The target was the NIF system FeS cluster assembly NifU C-terminal domain-containing protein.

Target sequence: MTVSETIIEDALETMRPFLKKDGGDVELVSYENKVVTLKLLGACSTCSISHFTMKAGLEETIKNMLPEVLEVLAVE

Starting antibody Fv, numbered sequentially along each chain: VH: EVQLVQSGAEVKKPGSSVKVSCKASGGSFSLVSFSWVRQAPGQGLEWMGAILLVFQVANYAQKFQGRVTITADESTSTAYMELSSLRSEDTAVYYCARFAIDEDHNAYWGQGTLVTVSS VL: NFMLTQPHSVSESPGKTVTISCTRSSGSNGKLSVQWYQQRPGSAPTTVIYEGSNRPSGVPDRFSGSIDSSSNSASLTISGLKTEDEADYYCQSVDLSRNEMIFGGGTKLTVL

Co-folded model of the target and the binder:
């Protein structure tokens, strides 16, 4: 795991308590070409408003900790 | 039942700023996000951004990036939206709204705050 | 450039059925899911359909929603029209690439 991927995982760990309270979780799929790809799990993956809210919150948190990130994508 | 009560109407000059408040009561404040949506006279709804309280971050529509600041005070259950560098086209009713992020599936809206920008 | 396009107005007689369309602009990928809001004059919007086809508690079953993936569109259908249904109707979706909520331009429903 690269230094950048470690920083991204640290950001996800900060957010996981909030995700788990809503019955959700998150998985880092990849970090390539300054694009972070995430998979939202559980309740976060099934409702479009919840999915939007969690993805937006995760992206802002990741970019605060690793500002060179260009984009954060959520996959199914 | 969730209720959202907003601050009163304001008249502003171009180039100034406005700060609108939205106080929530009934229900959980800590696990929700609050959006700000505006509606110019005779026009449609326009999303401005949100405060994602559980994550302690704000998220803004690109159109408003750099002019809008959305904050919240959990101790008073109040969200705020500040819009700077006001122009006449910013004249609108500003709504706060809590959109569903769980099994509730309801959206809760404040009564709206008219902001008039005129010289 | 993610946009939702609705007809400006629709009208129909009491007891009849009306359908309001909501078409997502080309170039957007991913599953289309929409919320539908009703707004009466002088009032804030209220939800009538969420996640394409679901009704919140208290919304009559004459309100229904559907998604047509092949045309990249959603529809709100109101059967058994009543004069109280006269309102503006907005579709809303999310743009995950820009992290924005997007509203359609709104449709004025007149019940004649």
């Amino acid at each position: 795991m690269t230094v950048s991927e470690t920083i991204i995982e640290d950001a996800l760990e900060t957010m996981r308590p909030f995700l788990k309270k809503d019955g959700g979780d998150v998985e880092l799929v990849s970090y390539e070409n300054k694009v972070v790809t995430l998979k939202l799990l559980g309740a976060c993956s099934t409702c479009s408003i919840s999915h939007f809210t969690m993805k937006a919150g995760l992206e802002e948190t990741i970019k605060n900790m690793l500002p060179e990130v260009l984009e954060v994508l959520a996959v199914e | 039942e969730v209720q959202l009560v907003q601050s009163g109407a304001e008249v502003k000059k171009p180039g100034s700023s406005v700060k609108v408040s939205c106080k929530a009561s009934g229900g959980s404040f800590s696990l929700v996000s609050f959006s700000w949506v505006r509606q110019a006279p005779g026009q449609g709804l326009e999303w401005m951004g949100a405060i994602l309280l559980v994550f302690q971050v704000a998220n803004y529509a690109q159109k408003f990036q750099g002019r809008v600041t959305i904050t919240a005070d959990e101790s008073t259950s109040t969200a705020y939206m500040e819009l700077s560098s006001l122009r006449s086209e910013d004249t609108a009713v500003y709504y706060c709204a809590r959109f569903a992020i769980d099994e509730d599936h309801n959206a809760y809206w404040g009564q709206g705050t008219l902001v008039t920008v005129s010289s | 450039n993610f946009m939702l396009t609705q007809p400006h107005s629709v009208s129909e007689s009491p007891g009849k059925t009306v359908t309001i369309s909501c078409t997502r602009s080309s170039g957007s990928n991913g599953k289309l899911s929409v919320q539908w809001y009703q707004q009466r004059p002088g009032s804030a919007p209220t939800t009538v359909i969420y996640e394409g086809s679901n009704r919140p508690s208290g919304v009559p079953d004459r309100f229904s929603g559907s998604i047509d993936s092949s045309s990249n569109s959603a529809s709100l259908t109101i059967s058994g029209l009543k004069t109280e249904d006269e309102a503006d109707y907005y579709c809303q979706s999310v743009d995950l690439s820009r992290n924005e909520m997007i509203f359609g331009g709104g449709t004025k429903l007149t019940v004649l």

All structures here were modeled, so every effect on binding is a prediction, not a measurement.

Round 1 assessed light N99Q in CDR-L3, and the variant was predicted to bind less strongly than its parent, the starting design. Asparagine had hydrogen-bonded to target K55 and E59 and rested against A56, whereas glutamine only grazed target F52, K55 and E59. Light E51 and L96 also lost hydrogen bonds. The extra methylene probably moved the amide out of register with its partners.

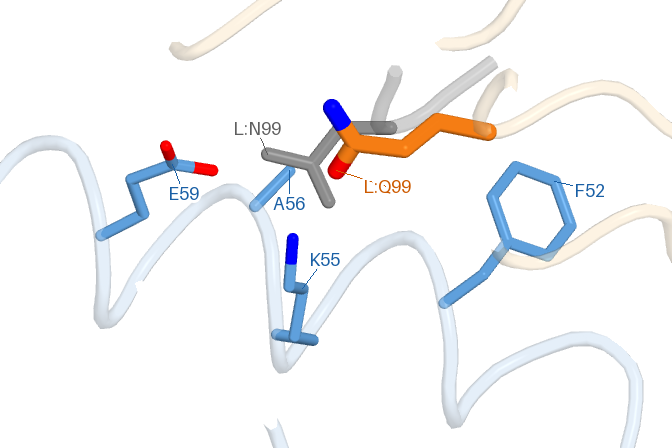
Light N99Q with target F52, K55, A56 and E59, showing the old side chain in gray, the new one in orange and target residues in blue. Here and below, any dashes link polar atoms that lie close in one sampled model; the text follows the consensus of the predictions, so the two can differ.

In round 2, heavy V54Y with light E51Y/V94W greatly weakened predicted binding. In the parent, heavy V54 had touched target F18, light E51 had hydrogen-bonded to target S48, and light V94 had met target F52. The variant could not be placed reliably on the target. The bulky aromatics may have crowded the interface, but none could be blamed individually.

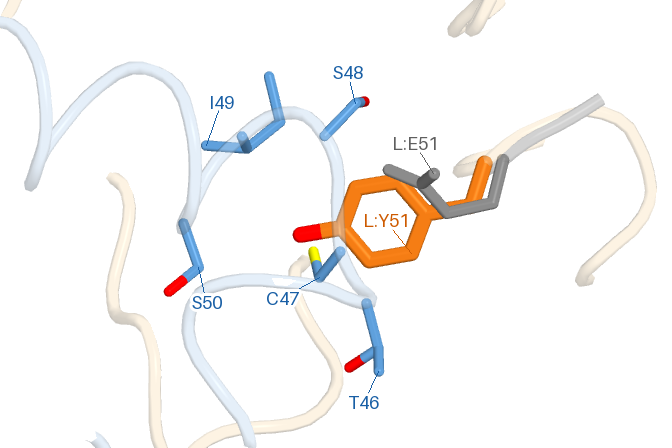
Light E51Y, with the variant laid onto the parent's pose, beside target T46, C47, S48, I49 and S50.

With light N99F in round 3, computed binding suffered badly. No trustworthy pose emerged. A phenyl ring cannot make the asparagine's hydrogen bonds to target K55 and E59, and it may also have been too large for the site.

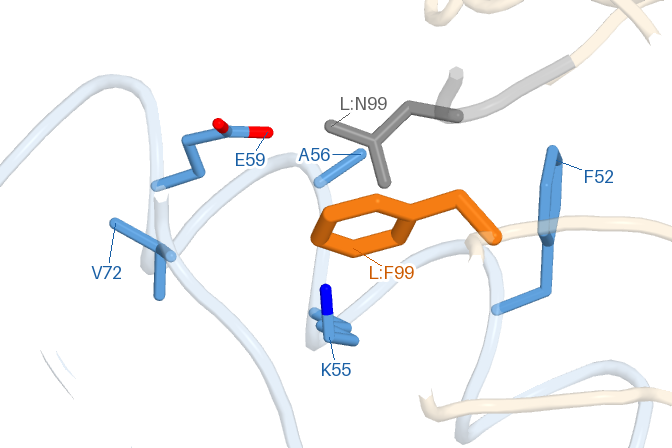
Light N99F with target F52, K55, A56, E59 and V72.

Once heavy I101V and light P56A/N99L were made in round 4, the binder was expected to grip the target more tightly than the parent did. Light L99 gave up the hydrogen bonds and lay against target F52, K55 and A56, suggesting that nonpolar packing could replace them. Heavy V101 in CDR-H3 lost the isoleucine's contacts with target S50 and T53, and light position 56 made no lasting contact in either form. Nearby, heavy L31, A50 and F99 gained contacts with target T53, F52 and I49, respectively. No mutation was isolated, and all three passed into the new parent.

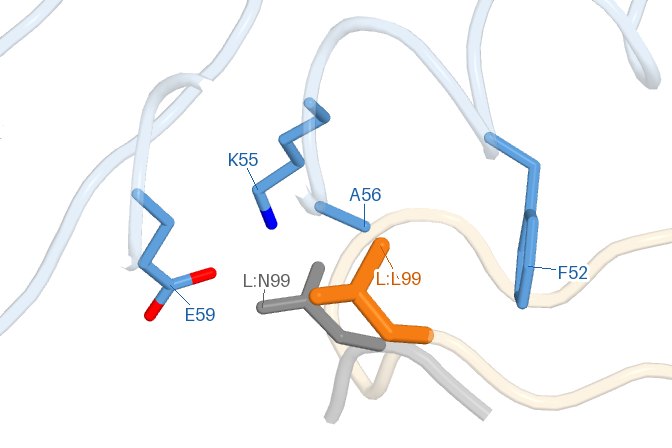
Light N99L with target F52, K55, A56 and E59.

Judged against that parent, heavy A107M in round 5 conferred diminished binding in the model. The CDR-H3 alanine had made no stable contact, and methionine only brushed target I49. Despite some gains elsewhere, heavy A100 lost target I49 and heavy V54 lost target F18, so the longer side chain may have shifted the surrounding fit.

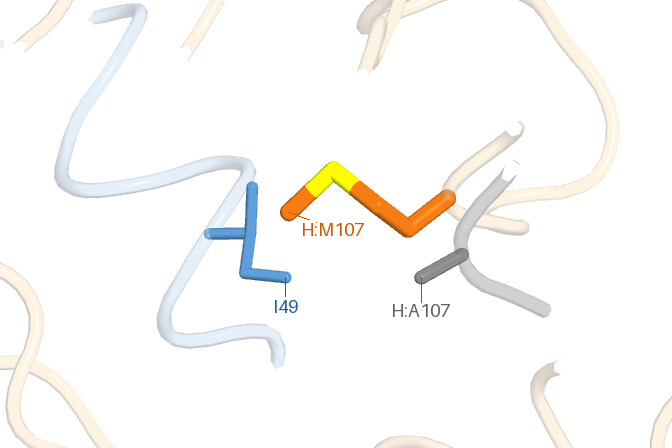
Heavy A107M with target I49.

Round 6 tested heavy F29M in CDR-H1, and the variant was predicted to bind about as strongly as the parent. Both side chains leaned on target D22, which suggested that the ring was dispensable. The parent kept its phenylalanine.

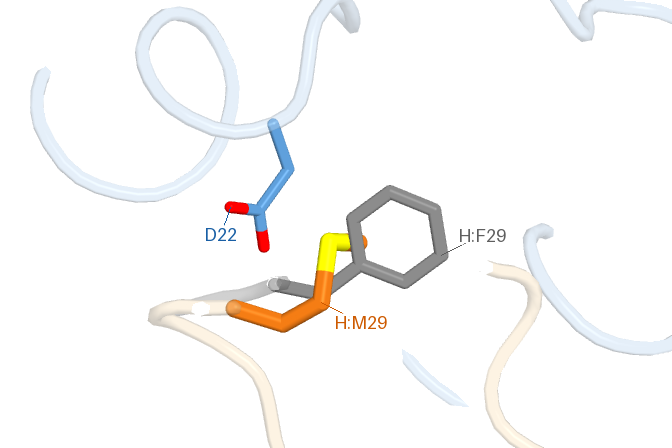
Heavy F29M with target D22.

In round 7, heavy L31T weakened modeled binding. This CDR-H1 leucine had nestled against target F18, T53 and M54, with its backbone hydrogen-bonded to target D22. Threonine held none of these contacts, probably because it was too short and polar for the largely hydrophobic patch. Light E51 also lost its hydrogen bonds to target S48.

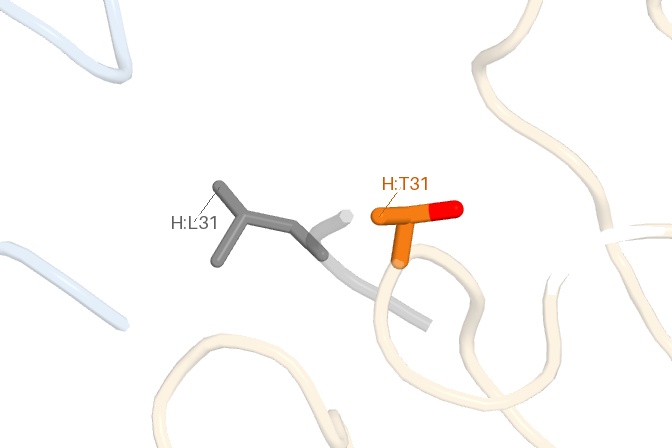
Heavy L31T, with the old binder laid onto the new pose and no target residue close enough to be drawn.

For heavy S30K with light S33N/L99V in round 8, predicted binding fell sharply. Heavy S30 had hydrogen-bonded to target D22 and the backbone of F18 while touching K21, and lysine kept none of this. Light V99 retained the leucine's partners, and light N33 only skimmed target T46 and S48. Replacing a small hydrogen-bonding residue with a long cation beside target K21 was a plausible cause, though it was not tested alone.

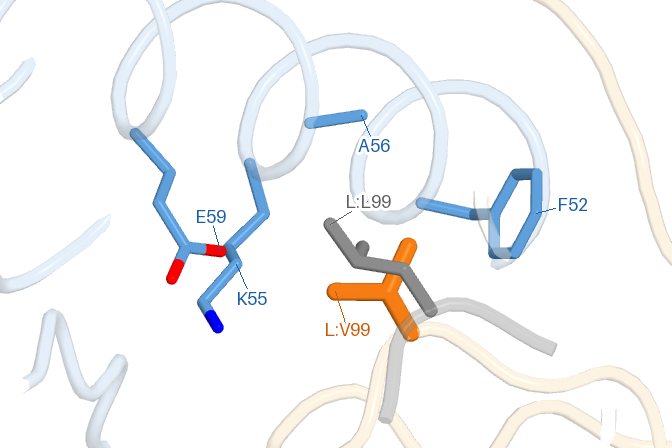
Light L99V with target F52, K55, A56 and E59.

After round 9 introduced heavy S30T/H105K and light E100Q, the binder was expected to hold the target more loosely than the parent did. Heavy T30 lost the serine's hydrogen bonds despite keeping a hydroxyl, and scarcely reached target K21. Heavy K105 lost a faint contact with target C47, while light position 100 stayed at the fringe of target F52. Together with round 8, this hinted that heavy position 30 suited serine in particular, although other mutations were present both times.

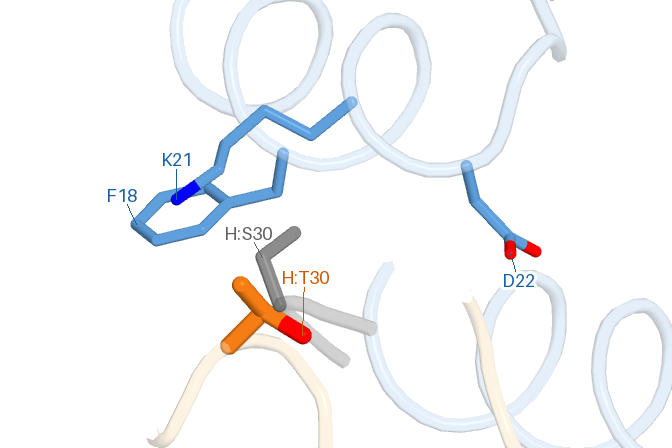
Heavy S30T with target F18, K21 and D22.

Relative to the parent, light L99F in round 10 conferred much poorer predicted binding. Leucine had fitted against target F52, K55 and A56, but the variant found no dependable pose. As in round 3, the ring seemed too bulky or rigid, and hydrophobicity alone was apparently not enough.

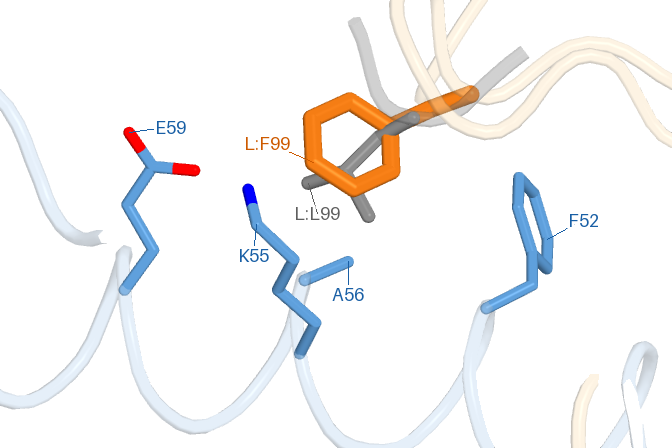
Light L99F with target F52, K55, A56 and E59.

Round 11 examined light Q35K in CDR-L1, and the variant was computed to bind far less strongly than the parent. Glutamine had only lightly touched target S48 and I49, and lysine made no persistent contact. That small loss hardly explained so large a drop. A positive charge near this uncharged patch may have disturbed the pose, since heavy A50 lost target F52 and heavy F55 lost target F18.

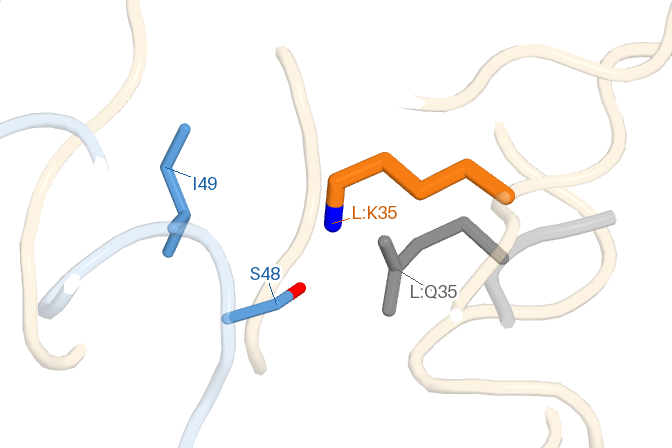
Light Q35K with target S48 and I49.

In round 12, light M101W in CDR-L3 severely weakened predicted binding. Tryptophan met target I49 and F52, as methionine had. However, heavy F55 lost target F18, heavy A100 lost target I49, and the backbone of light S97 lost its hydrogen bond to target K55. The large indole may have wedged the surfaces apart.

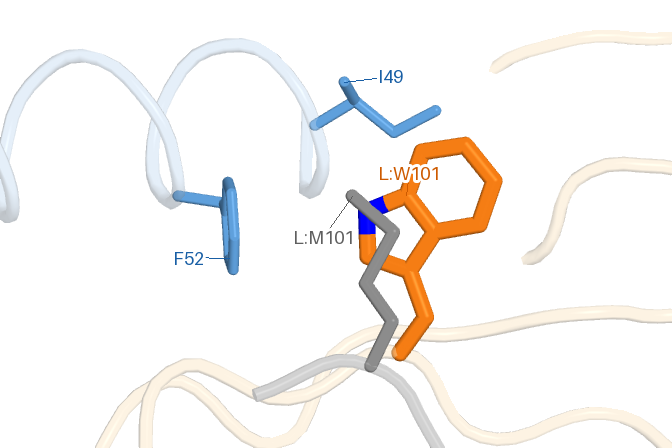
Light M101W with target I49 and F52.

With heavy S33L and light S97N/M101F in round 13, modeled binding improved. Heavy S33 in CDR-H1 had hardly reached target T53, whereas leucine settled against target F52. Light N97 kept the backbone hydrogen bond to target K55, and added contact with target L73 and a hydrogen bond to the backbone of A74. Light F101 retained target I49 and F52, its single ring apparently fitting where tryptophan had not. The credit could not be divided, and all three mutations entered the parent.

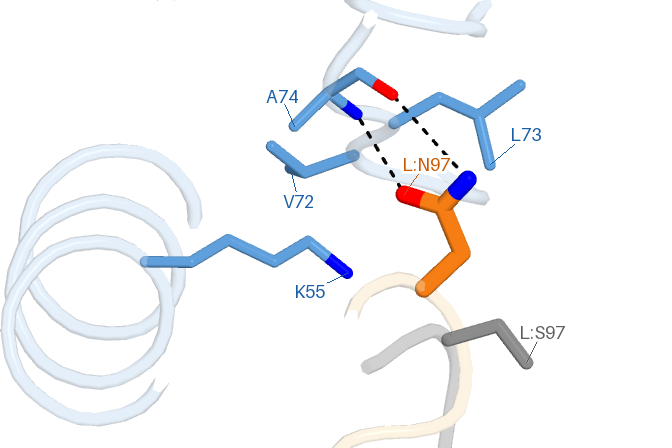
Light S97N with target K55, V72, L73 and A74.

Once heavy L52V was made in round 14, the binder was predicted to grip more tightly than the parent. The CDR-H2 leucine had touched target T53 and A56, and valine kept only T53. Heavy L31 also lost target T53, and heavy H105 lost a hydrogen bond to target D22, so the contacts did not explain the gain. The smaller side chain may have eased crowding against the helix. This variant became the parent.

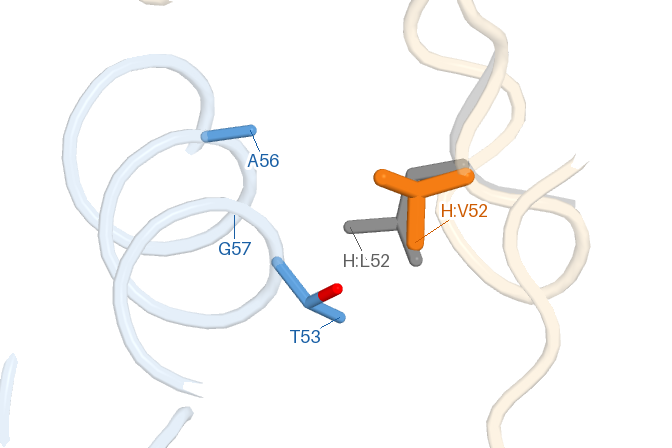
Heavy L52V with target T53, A56 and G57.

Compared with that parent, light K31E in round 15 conferred essentially no change in computed binding. The CDR-L1 lysine had rested on target T46, and glutamate instead hydrogen-bonded to target S45. This target loop seemed to tolerate either charge, and the mutation was not kept.

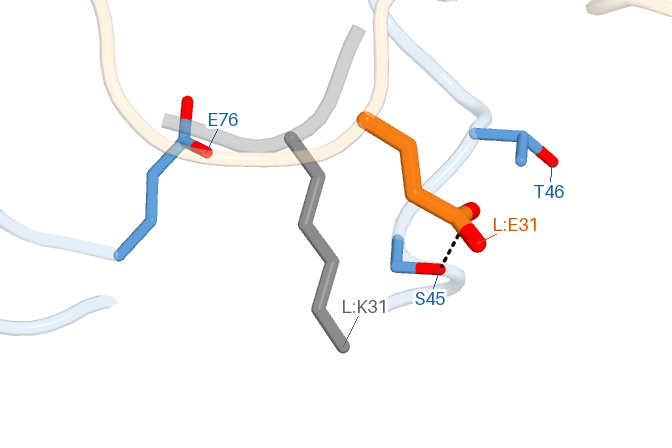
Light K31E with target S45, T46 and E76.

Round 16 assessed heavy F55L with light G30H/L99M, and the variant was predicted to bind less strongly than the parent. Heavy L55 in CDR-H2 kept target M15 and F18 but lost G57. Light H30 gained contact with target E76 and a hydrogen bond to the backbone of A74, while light N97 lost target L73. Light M99 kept the leucine's partners. Loss of the aromatic ring or competition along the target strand could have contributed, but the effects were not separated.

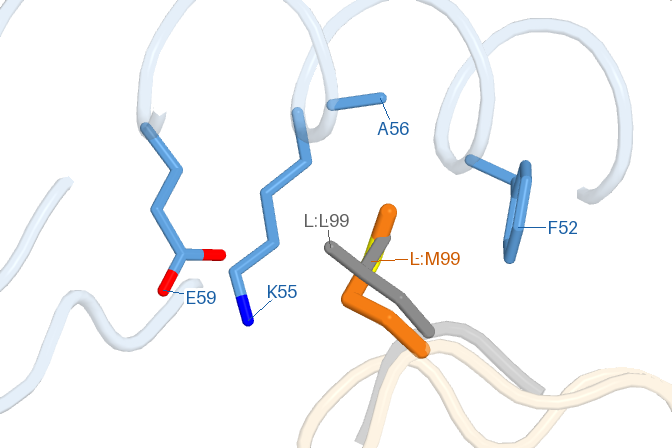
Light L99M with target F52, K55, A56 and E59.

In round 17, heavy F99L in CDR-H3 had no appreciable effect on modeled binding. Leucine covered target I49 as phenylalanine had, suggesting that either hydrophobic side chain would serve, although heavy V54 lost target F18 and heavy H105 lost target C47. The parent was retained.

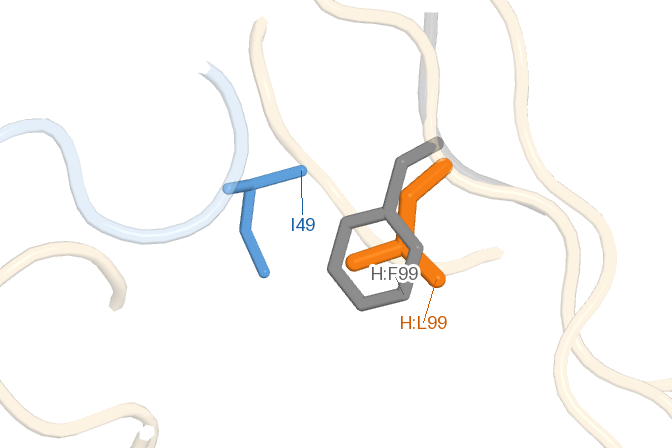
Heavy F99L with target I49.

As for light G52N in round 18, predicted binding was largely unaffected. The CDR-L2 glycine had made no lasting contact, and asparagine just grazed target T46. Light S33 gained a hydrogen bond to target S48 while light Q35 lost target I49, changes that may have offset each other. The mutation was not carried forward.

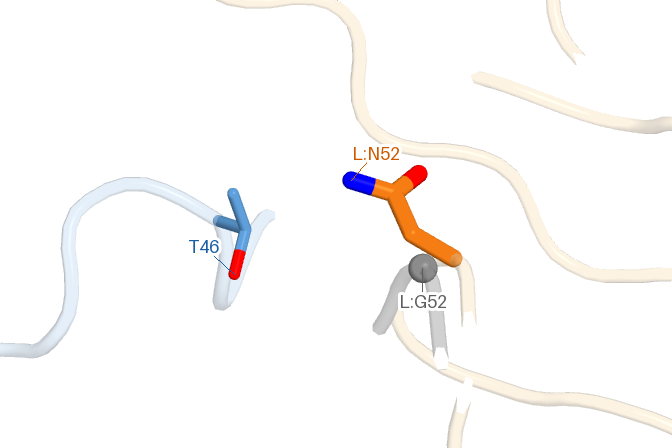
Light G52N with target T46.

The best design overall came from round 14 and carried heavy S33L/L52V/I101V and light P56A/S97N/N99L/M101F. It was predicted to bind far better than the starting design, and its interface was modeled with confidence.

Final sequence: VH: EVQLVQSGAEVKKPGSSVKVSCKASGGSFSLVLFSWVRQAPGQGLEWMGAIVLVFQVANYAQKFQGRVTITADESTSTAYMELSSLRSEDTAVYYCARFAVDEDHNAYWGQGTLVTVSS VL: NFMLTQPHSVSESPGKTVTISCTRSSGSNGKLSVQWYQQRPGSAPTTVIYEGSNRASGVPDRFSGSIDSSSNSASLTISGLKTEDEADYYCQSVDLNRLEFIFGGGTKLTVL

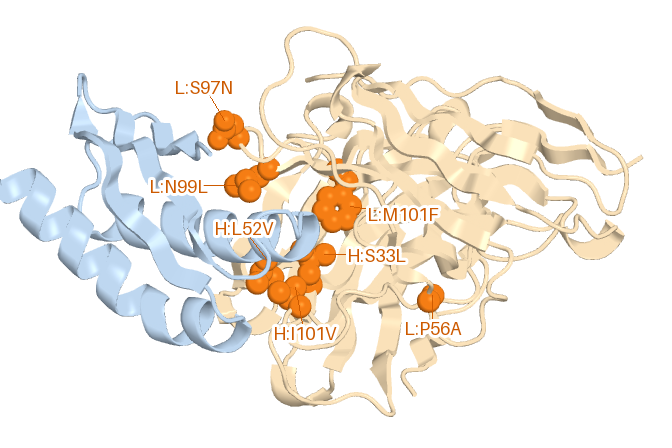
The whole final complex, with the target in pale blue, the binder in pale orange and side chains that differ from the start as orange spheres.

The predictions favored a closely fitted hydrophobic surface around the target helix bearing I49, F52, T53 and A56. Heavy L33 and A50 and light V94, L99 and F101 surrounded target F52, while heavy F99 and V101 and light Q35 and F101 met target I49. The preferred combination had leucine at heavy 33 and light 99, phenylalanine at light 101 and a compact valine at heavy 52, though only the valine was shown to help on its own. Heavy 99 accepted phenylalanine or leucine.

On one flank, the models favored nonpolar heavy L31 and F55 against target F18, with a small hydrogen-bonding serine at heavy 30 near target D22. On the other, they favored an amide at light 97 reaching the backbone of target A74. Heavy 29 and light 31 and 52 tolerated the substitutions tried without benefit. The predictions argued against phenylalanine or glutamine at light 99, tryptophan at light 101, lysine at light 35, threonine at heavy 31, methionine at heavy 107, and adding several large aromatics to the interface at once.